# Side-chain preferences at a nanobody interface with a DUF4351 domain-containing protein

A glutamate held by hydrogen bonds from consecutive binder serines is the most distinctive residue of this site on a DUF4351 domain-containing protein from Planctomycetia. It belongs to an acidic helix, and the rest of the site comes mostly from an arginine-rich helix near the end of the target sequence. The binder is a nanobody that meets this surface with its three binding loops, CDR1, CDR2 and CDR3. All complexes described here are modeled, and all binding outcomes are predicted from them rather than measured.

Target sequence: MLESPLIDELVMEKYGDLLTEKTRQAACETAQRAIRTVLETRFGEVPRDLVEEIESVELDDQLQTLTRTAAACPDLDAFRRAVARS

Starting nanobody: QVQLQESGGGLVQAGGSLRLSCAASGSIYSIIRVDWDRQAPGKQRELVATILSSGFTDYADSVKGRFTISRDNAKNTVYLQMNSLKPEDTAVYYCNAIIRLPGGRIQRYWGQGTQVTVSS

Here is the predicted structure of the unmutated complex.
């Protein structure tokens, strides 16, 4: 049986790319859920359209900003304004 | 599978009006967000207007009071009404949308752009 260092490199690179994307997706979903939990704690039930809008935010920097906003905003309209500006 | 098509651009004199359309076609469960961006030659791309699924809207300061974004859910179409146009509004206008597909995936789609030219 022949071993090839080039095949091993290609498999590891491809596998690493898949793990990176799954890790990014999991972190994104966790951040979105945390934002929803904070809003629900502060303001009660979060409207379904706002949940969908939160789910549409995937960039880490935007999610960090929205997490801070969720904790500090005076009302849900202020939070929606931050989503629109993302 | 999903396509965005802009229309309504053209040449107009300063002070005039244009209405841009962004029509979404294909397999769509819901449209979560639509943005209009613009880019003038030699300048950075600029967010002009946003409409969220809730109907909430936001605008760049440079267009506030002159531009209005709206949507027709039955046609999966978003409009940008541009009034009191100025030469500095000259740019290629792009729509982009965040769309939930059947099956639950969320993806962003872009149109090809439509030219708006405002003459003095």

Numbering runs sequentially along each chain and follows no antibody scheme. Each mutant is made from, and compared with, the best design so far, called the reference.

## CDR1 against the acidic helix

Ile32Leu in the binder's CDR1 is predicted to weaken binding greatly. In the reference, Ile32 rests against target Glu52, Glu53 and Ser56, whereas the leucine mutant cannot be placed reliably on the target. The two side chains are equal in size and similarly hydrophobic, which suggests that isoleucine's branch next to the backbone matters for the fit.

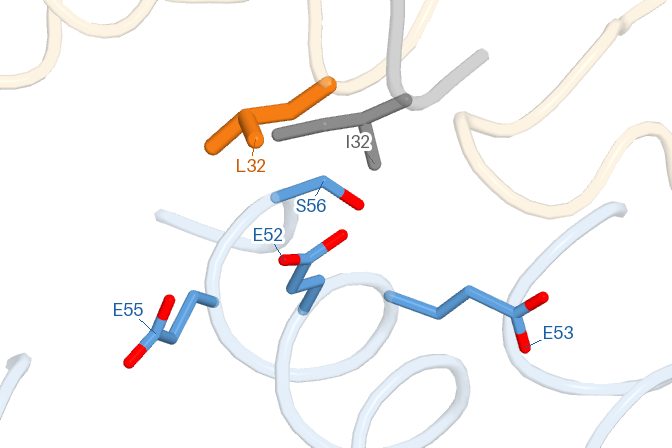
Ile32Leu is shown with the old side chain in gray, the new one in orange, and target Glu52, Glu53, Glu55 and Ser56 in blue. Dashes in these pictures mark polar contacts in a single prediction; the text follows the consensus of the predictions, so the two can differ.

For predicted binding, Ile32Arg at the same position is strongly detrimental. Arginine offers a positive charge to the neighboring target glutamates, yet no dependable complex emerges. Compact packing against these residues may count for more here than matching their charge, and Ile32 stays.

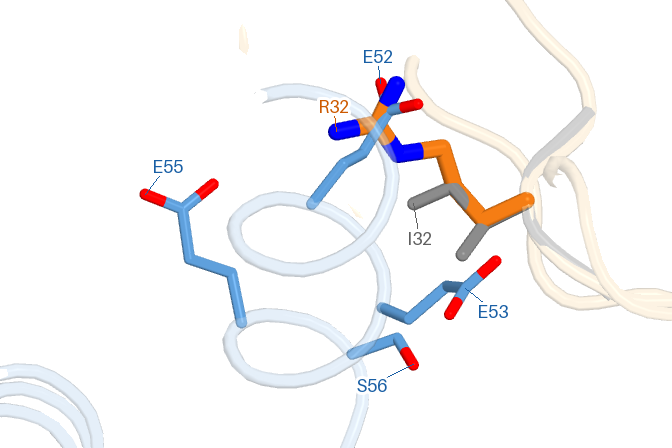
Ile32Arg is overlaid on the reference pose beside target Glu52, Glu53, Glu55 and Ser56.

## CDR2 across both helices

Predicted binding, given Phe56Asp in CDR2, drops sharply. The binder's phenylalanine lies along target Arg80, Arg81 and Ala84, and with aspartate the binding mode becomes uncertain. A carboxylate could in principle pair with either arginine, but it probably cannot replace nonpolar contact with their hydrocarbon stems.

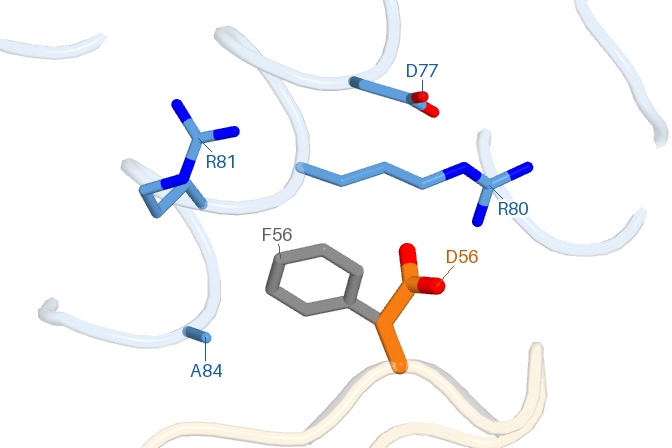
Phe56Asp is overlaid on the reference pose beside target Asp77, Arg80, Arg81 and Ala84.

The CDR2 mutant Thr50Ile brings no clear gain or loss in predicted binding and is not retained. Isoleucine touches target Ala84 just as threonine does, so either β-branched residue appears to fit. Nearby, binder Leu52 loses contact with target Val83, and binder Ser54 loses its hydrogen bond to target Arg80, without an evident net cost.

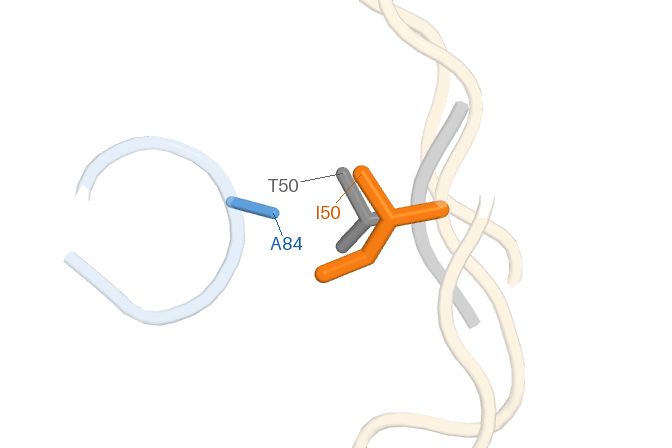
Thr50Ile is shown with target Ala84.

The predicted effect of Leu52Phe, also in CDR2, is highly unfavorable for binding. Binder Leu52 spans the two helices, touching target Glu53, Val83 and Ala84, but the mutant has no well-defined position on the target. A larger, rigid ring plausibly crowds the space that leucine fills.

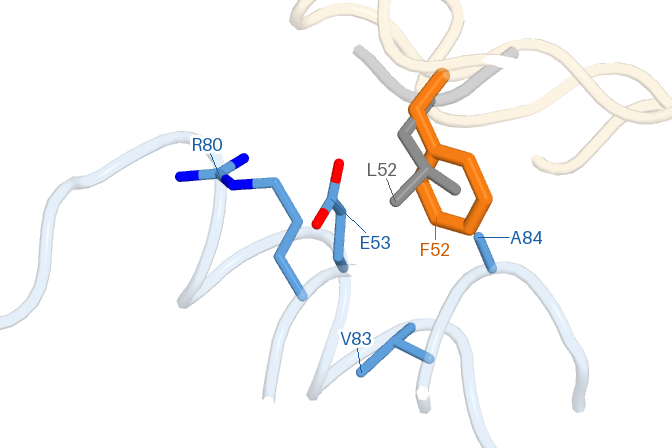
Leu52Phe is shown with target Glu53, Arg80, Val83 and Ala84.

The Gly55Asp form of the binder is predicted to grip the target more tightly and becomes the reference. Neither glycine nor aspartate at this CDR2 position keeps a steady contact with the target, so the contacts do not explain the gain. Reduced loop flexibility or a longer-range charge effect is possible.

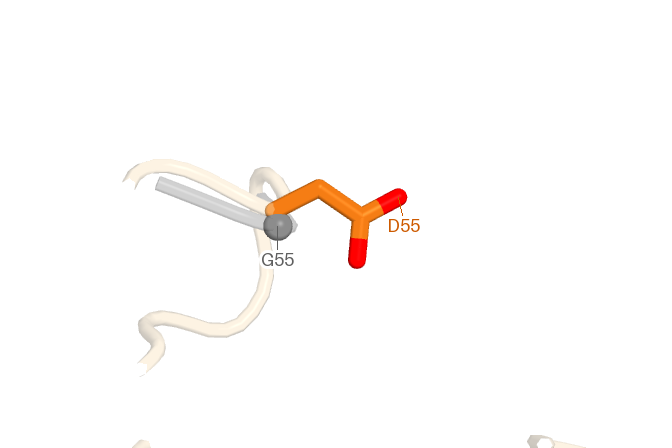
Gly55Asp is shown with no target residue near enough to be drawn.

Phe56Val, added to this reference, strengthens predicted binding and is carried forward with Asp55. Valine keeps the packing against target Arg80 and Arg81 but no longer reaches Ala84. Binder Asp58 now touches that alanine, while binder Arg33 stops packing against it and binder Ser54 loses contact with target Asp49. Taken with the aspartate mutant, this suggests that position 56 benefits from a nonpolar side chain but has no need of a ring.

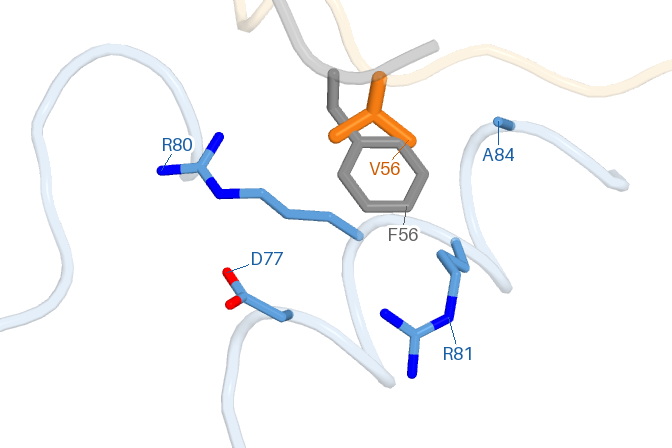
Phe56Val is shown with target Asp77, Arg80, Arg81 and Ala84.

For predicted binding, the CDR2 pair Thr50Tyr and Ser54Thr is severely detrimental. In the reference, binder Thr50 sits against target Ala84, and binder Ser54 forms hydrogen bonds with target Glu53 and Arg80. The double mutant yields no trustworthy complex. Both substitutions add bulk at close contacts, but their effects cannot be separated.

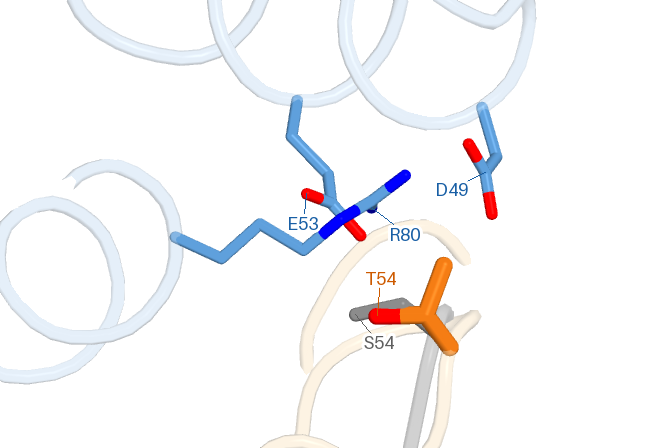
Ser54Thr from the double mutant is overlaid on the reference pose beside target Asp49, Glu53 and Arg80.

## The loops around the glutamate cluster

With Leu52Phe in CDR2 and Arg100Tyr in CDR3 together, predicted binding falls steeply. Binder Arg100 forms salt bridges with target Glu52 and Glu55, which a neutral tyrosine cannot make, and the mutant's placement is unresolved. Because Leu52Phe is already very damaging alone, this result says little about the tyrosine itself.

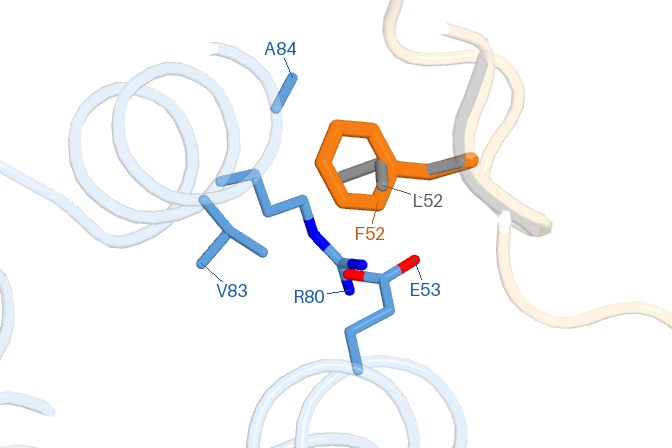
Leu52Phe from the double mutant is overlaid on the reference pose beside target Glu53, Arg80, Val83 and Ala84.

The CDR1 mutant Ile32His is dropped, as it is predicted to bind far worse. Isoleucine's packing against target Glu52, Glu53 and Ser56 gives way to an uncertain binding mode. A flat, polar ring thus joins leucine and arginine as a poor replacement, which points to a narrow preference for isoleucine's shape.

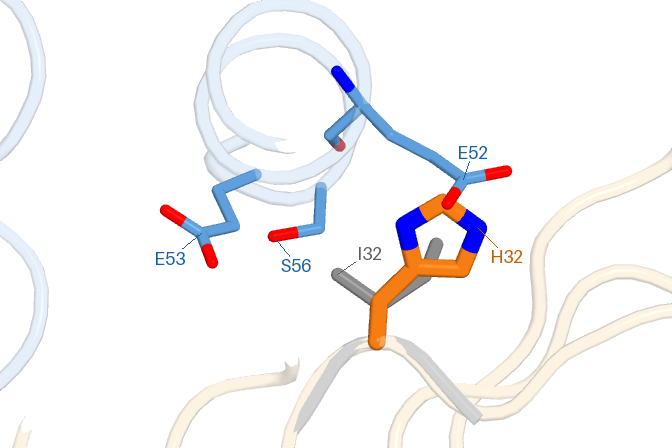
Ile32His is overlaid on the reference pose beside target Glu52, Glu53 and Ser56.

Ile106Leu in CDR3 has a strongly unfavorable effect on computed binding. Leucine still touches target Glu55, as isoleucine does, and the losses appear in CDR1. Binder Ser30 gives up its hydrogen bond to target Glu52, and binder Ile32 no longer meets target Ser56. Moving the branch point may shift how the loops sit on the helix, although these contact changes seem modest for so large a penalty.

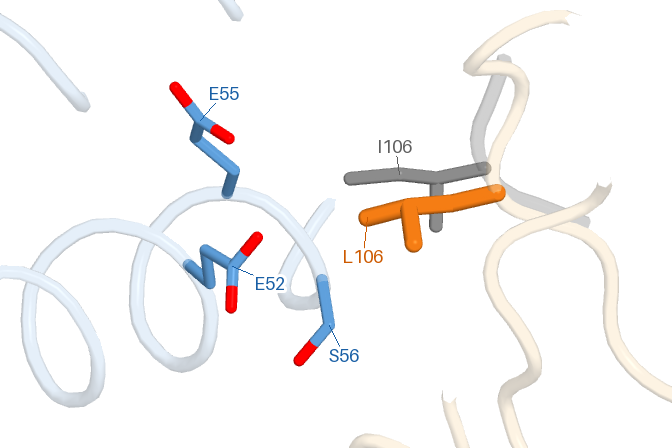
Ile106Leu is shown with target Glu52, Glu55 and Ser56.

The binder carrying both Val56Pro and Ile106Leu is expected to hold the target much less tightly. In the reference, binder Val56 contacts target Arg80 and Arg81, and binder Ile106 contacts target Glu55. No reliable arrangement is found for the mutant. Proline may distort the CDR2 backbone, but the leucine alone is enough to produce a large loss.

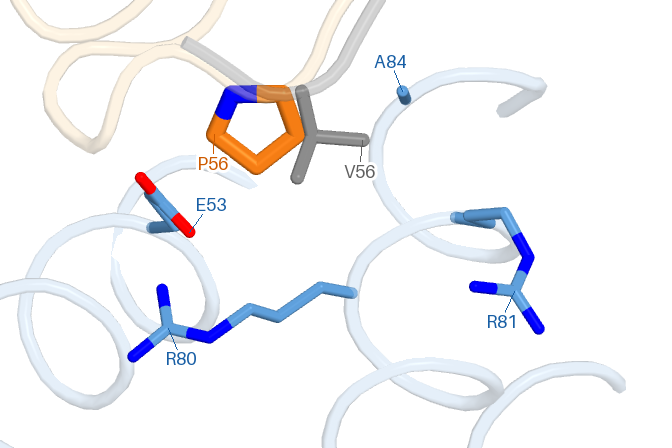
Val56Pro from the double mutant is shown with target Glu53, Arg80, Arg81 and Ala84.

## CDR3 near target Ser56

Ile98Ala and Arg105Pro, both in CDR3, together strengthen predicted binding, and this mutant becomes the reference. Alanine keeps isoleucine's contact with target Ser56, while neither residue at binder position 105 engages the target steadily. New hydrogen bonds run from binder Arg108 to the backbone of target Ser56 and from binder Thr50 to the backbone of target Ala84.

Binder Ser30 loses its bond to target Glu52, and binder Ile32 loses its contact with target Ser56. The same losses accompany Ile106Leu, so by themselves they do not decide the outcome. A smaller residue at position 98 may let the binder settle closer, and proline may stiffen the loop, but neither substitution can be credited alone.

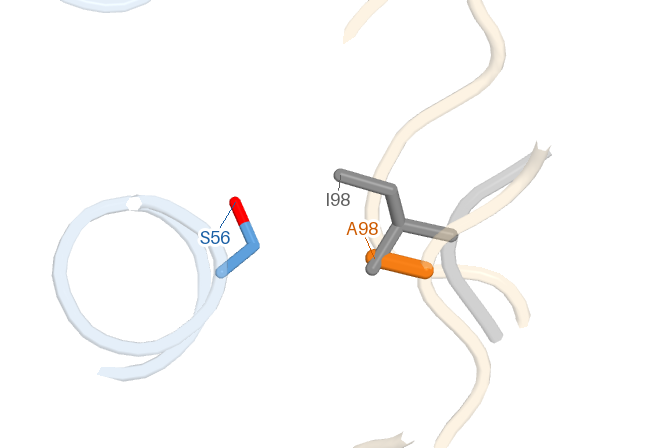
Ile98Ala from the double mutant is shown with target Ser56.

For modeled binding, Ala98Thr is detrimental, and alanine is retained. Threonine only grazes target Ser56. The CDR1 contacts just lost return, but the bond from binder Thr50 to target Ala84 disappears. So do the backbone hydrogen bond from binder Ser53 to target Glu53 and the salt bridge from binder Asp58 to target Arg85. A branched side chain here may tilt the binder toward CDR1 at the expense of CDR2.

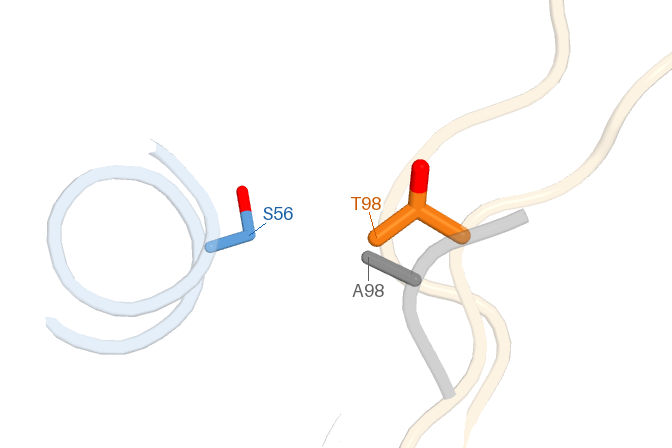
Ala98Thr is shown with target Ser56.

## The arginines of CDR3 and CDR1

Expected binding, given Arg100Met in CDR3, drops far below that of the reference. Methionine keeps a long, flexible side chain but cannot form arginine's salt bridges with target Glu52 and Glu55, and the mutant finds no convincing position. Length alone appears insufficient, and the charged group is the likely requirement.

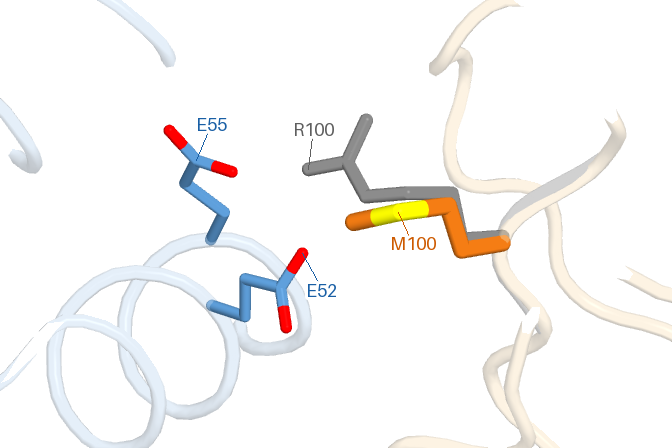
Arg100Met is overlaid on the reference pose beside target Glu52 and Glu55.

The mutant combining Arg33Gln in CDR1 with Arg100Asn is discarded, with far worse predicted binding. In the reference, binder Arg33 donates hydrogen bonds to the backbone of target Val83, Ala84 and Ser86, at a helix end where exposed carbonyls suit a positive charge. Both replacements are shorter and neutral, and the complex is no longer well defined. Losing the Arg100 salt bridges could explain this alone, so the contribution of Arg33 remains open.

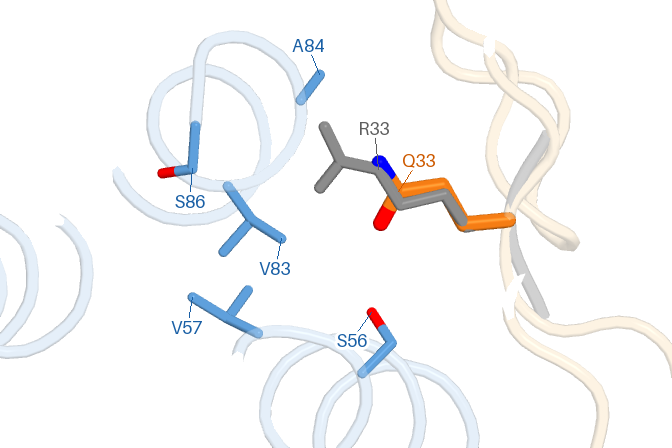
Arg33Gln from the double mutant is overlaid on the reference pose beside target Ser56, Val57, Val83, Ala84 and Ser86.

## The interface as a whole

The best design overall carries Gly55Asp, Phe56Val, Ile98Ala and Arg105Pro. It is predicted to bind far better than the starting nanobody, and its interface is modeled with confidence.

Final nanobody: QVQLQESGGGLVQAGGSLRLSCAASGSIYSIIRVDWDRQAPGKQRELVATILSSDVTDYADSVKGRFTISRDNAKNTVYLQMNSLKPEDTAVYYCNAAIRLPGGPIQRYWGQGTQVTVSS

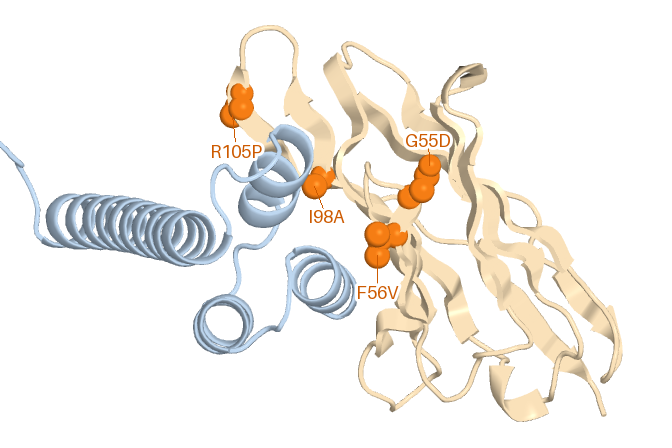
The final complex is shown with the target in pale blue, the binder in pale orange, and the side chains that differ from the start as orange spheres.

Along the target's acidic helix, the predictions favor isoleucine at binder positions 32 and 106, with arginine at 100 to pair with target Glu52 and Glu55. Between the helices they favor leucine at binder position 52, and against target Arg80 and Arg81 a compact nonpolar valine at 56. They also favor binder Asp55 and the combination of Ala98 with Pro105, although only the alanine among these contacts the target steadily.

The favored design also keeps a polar network whose members are not tested singly. Binder Ser53 and Ser54 hold target Glu53, binder Asp58 pairs with target Arg85, and binder Arg33 caps the end of the arginine-rich helix.

The predictions disfavor an aromatic ring at binder position 52, aspartate at 56, threonine in place of Ala98, and loss of the charge at 100. They also argue against treating leucine as a safe replacement for isoleucine at 32 or 106, and against trading a packing residue for a charged one merely because the opposite charge lies nearby.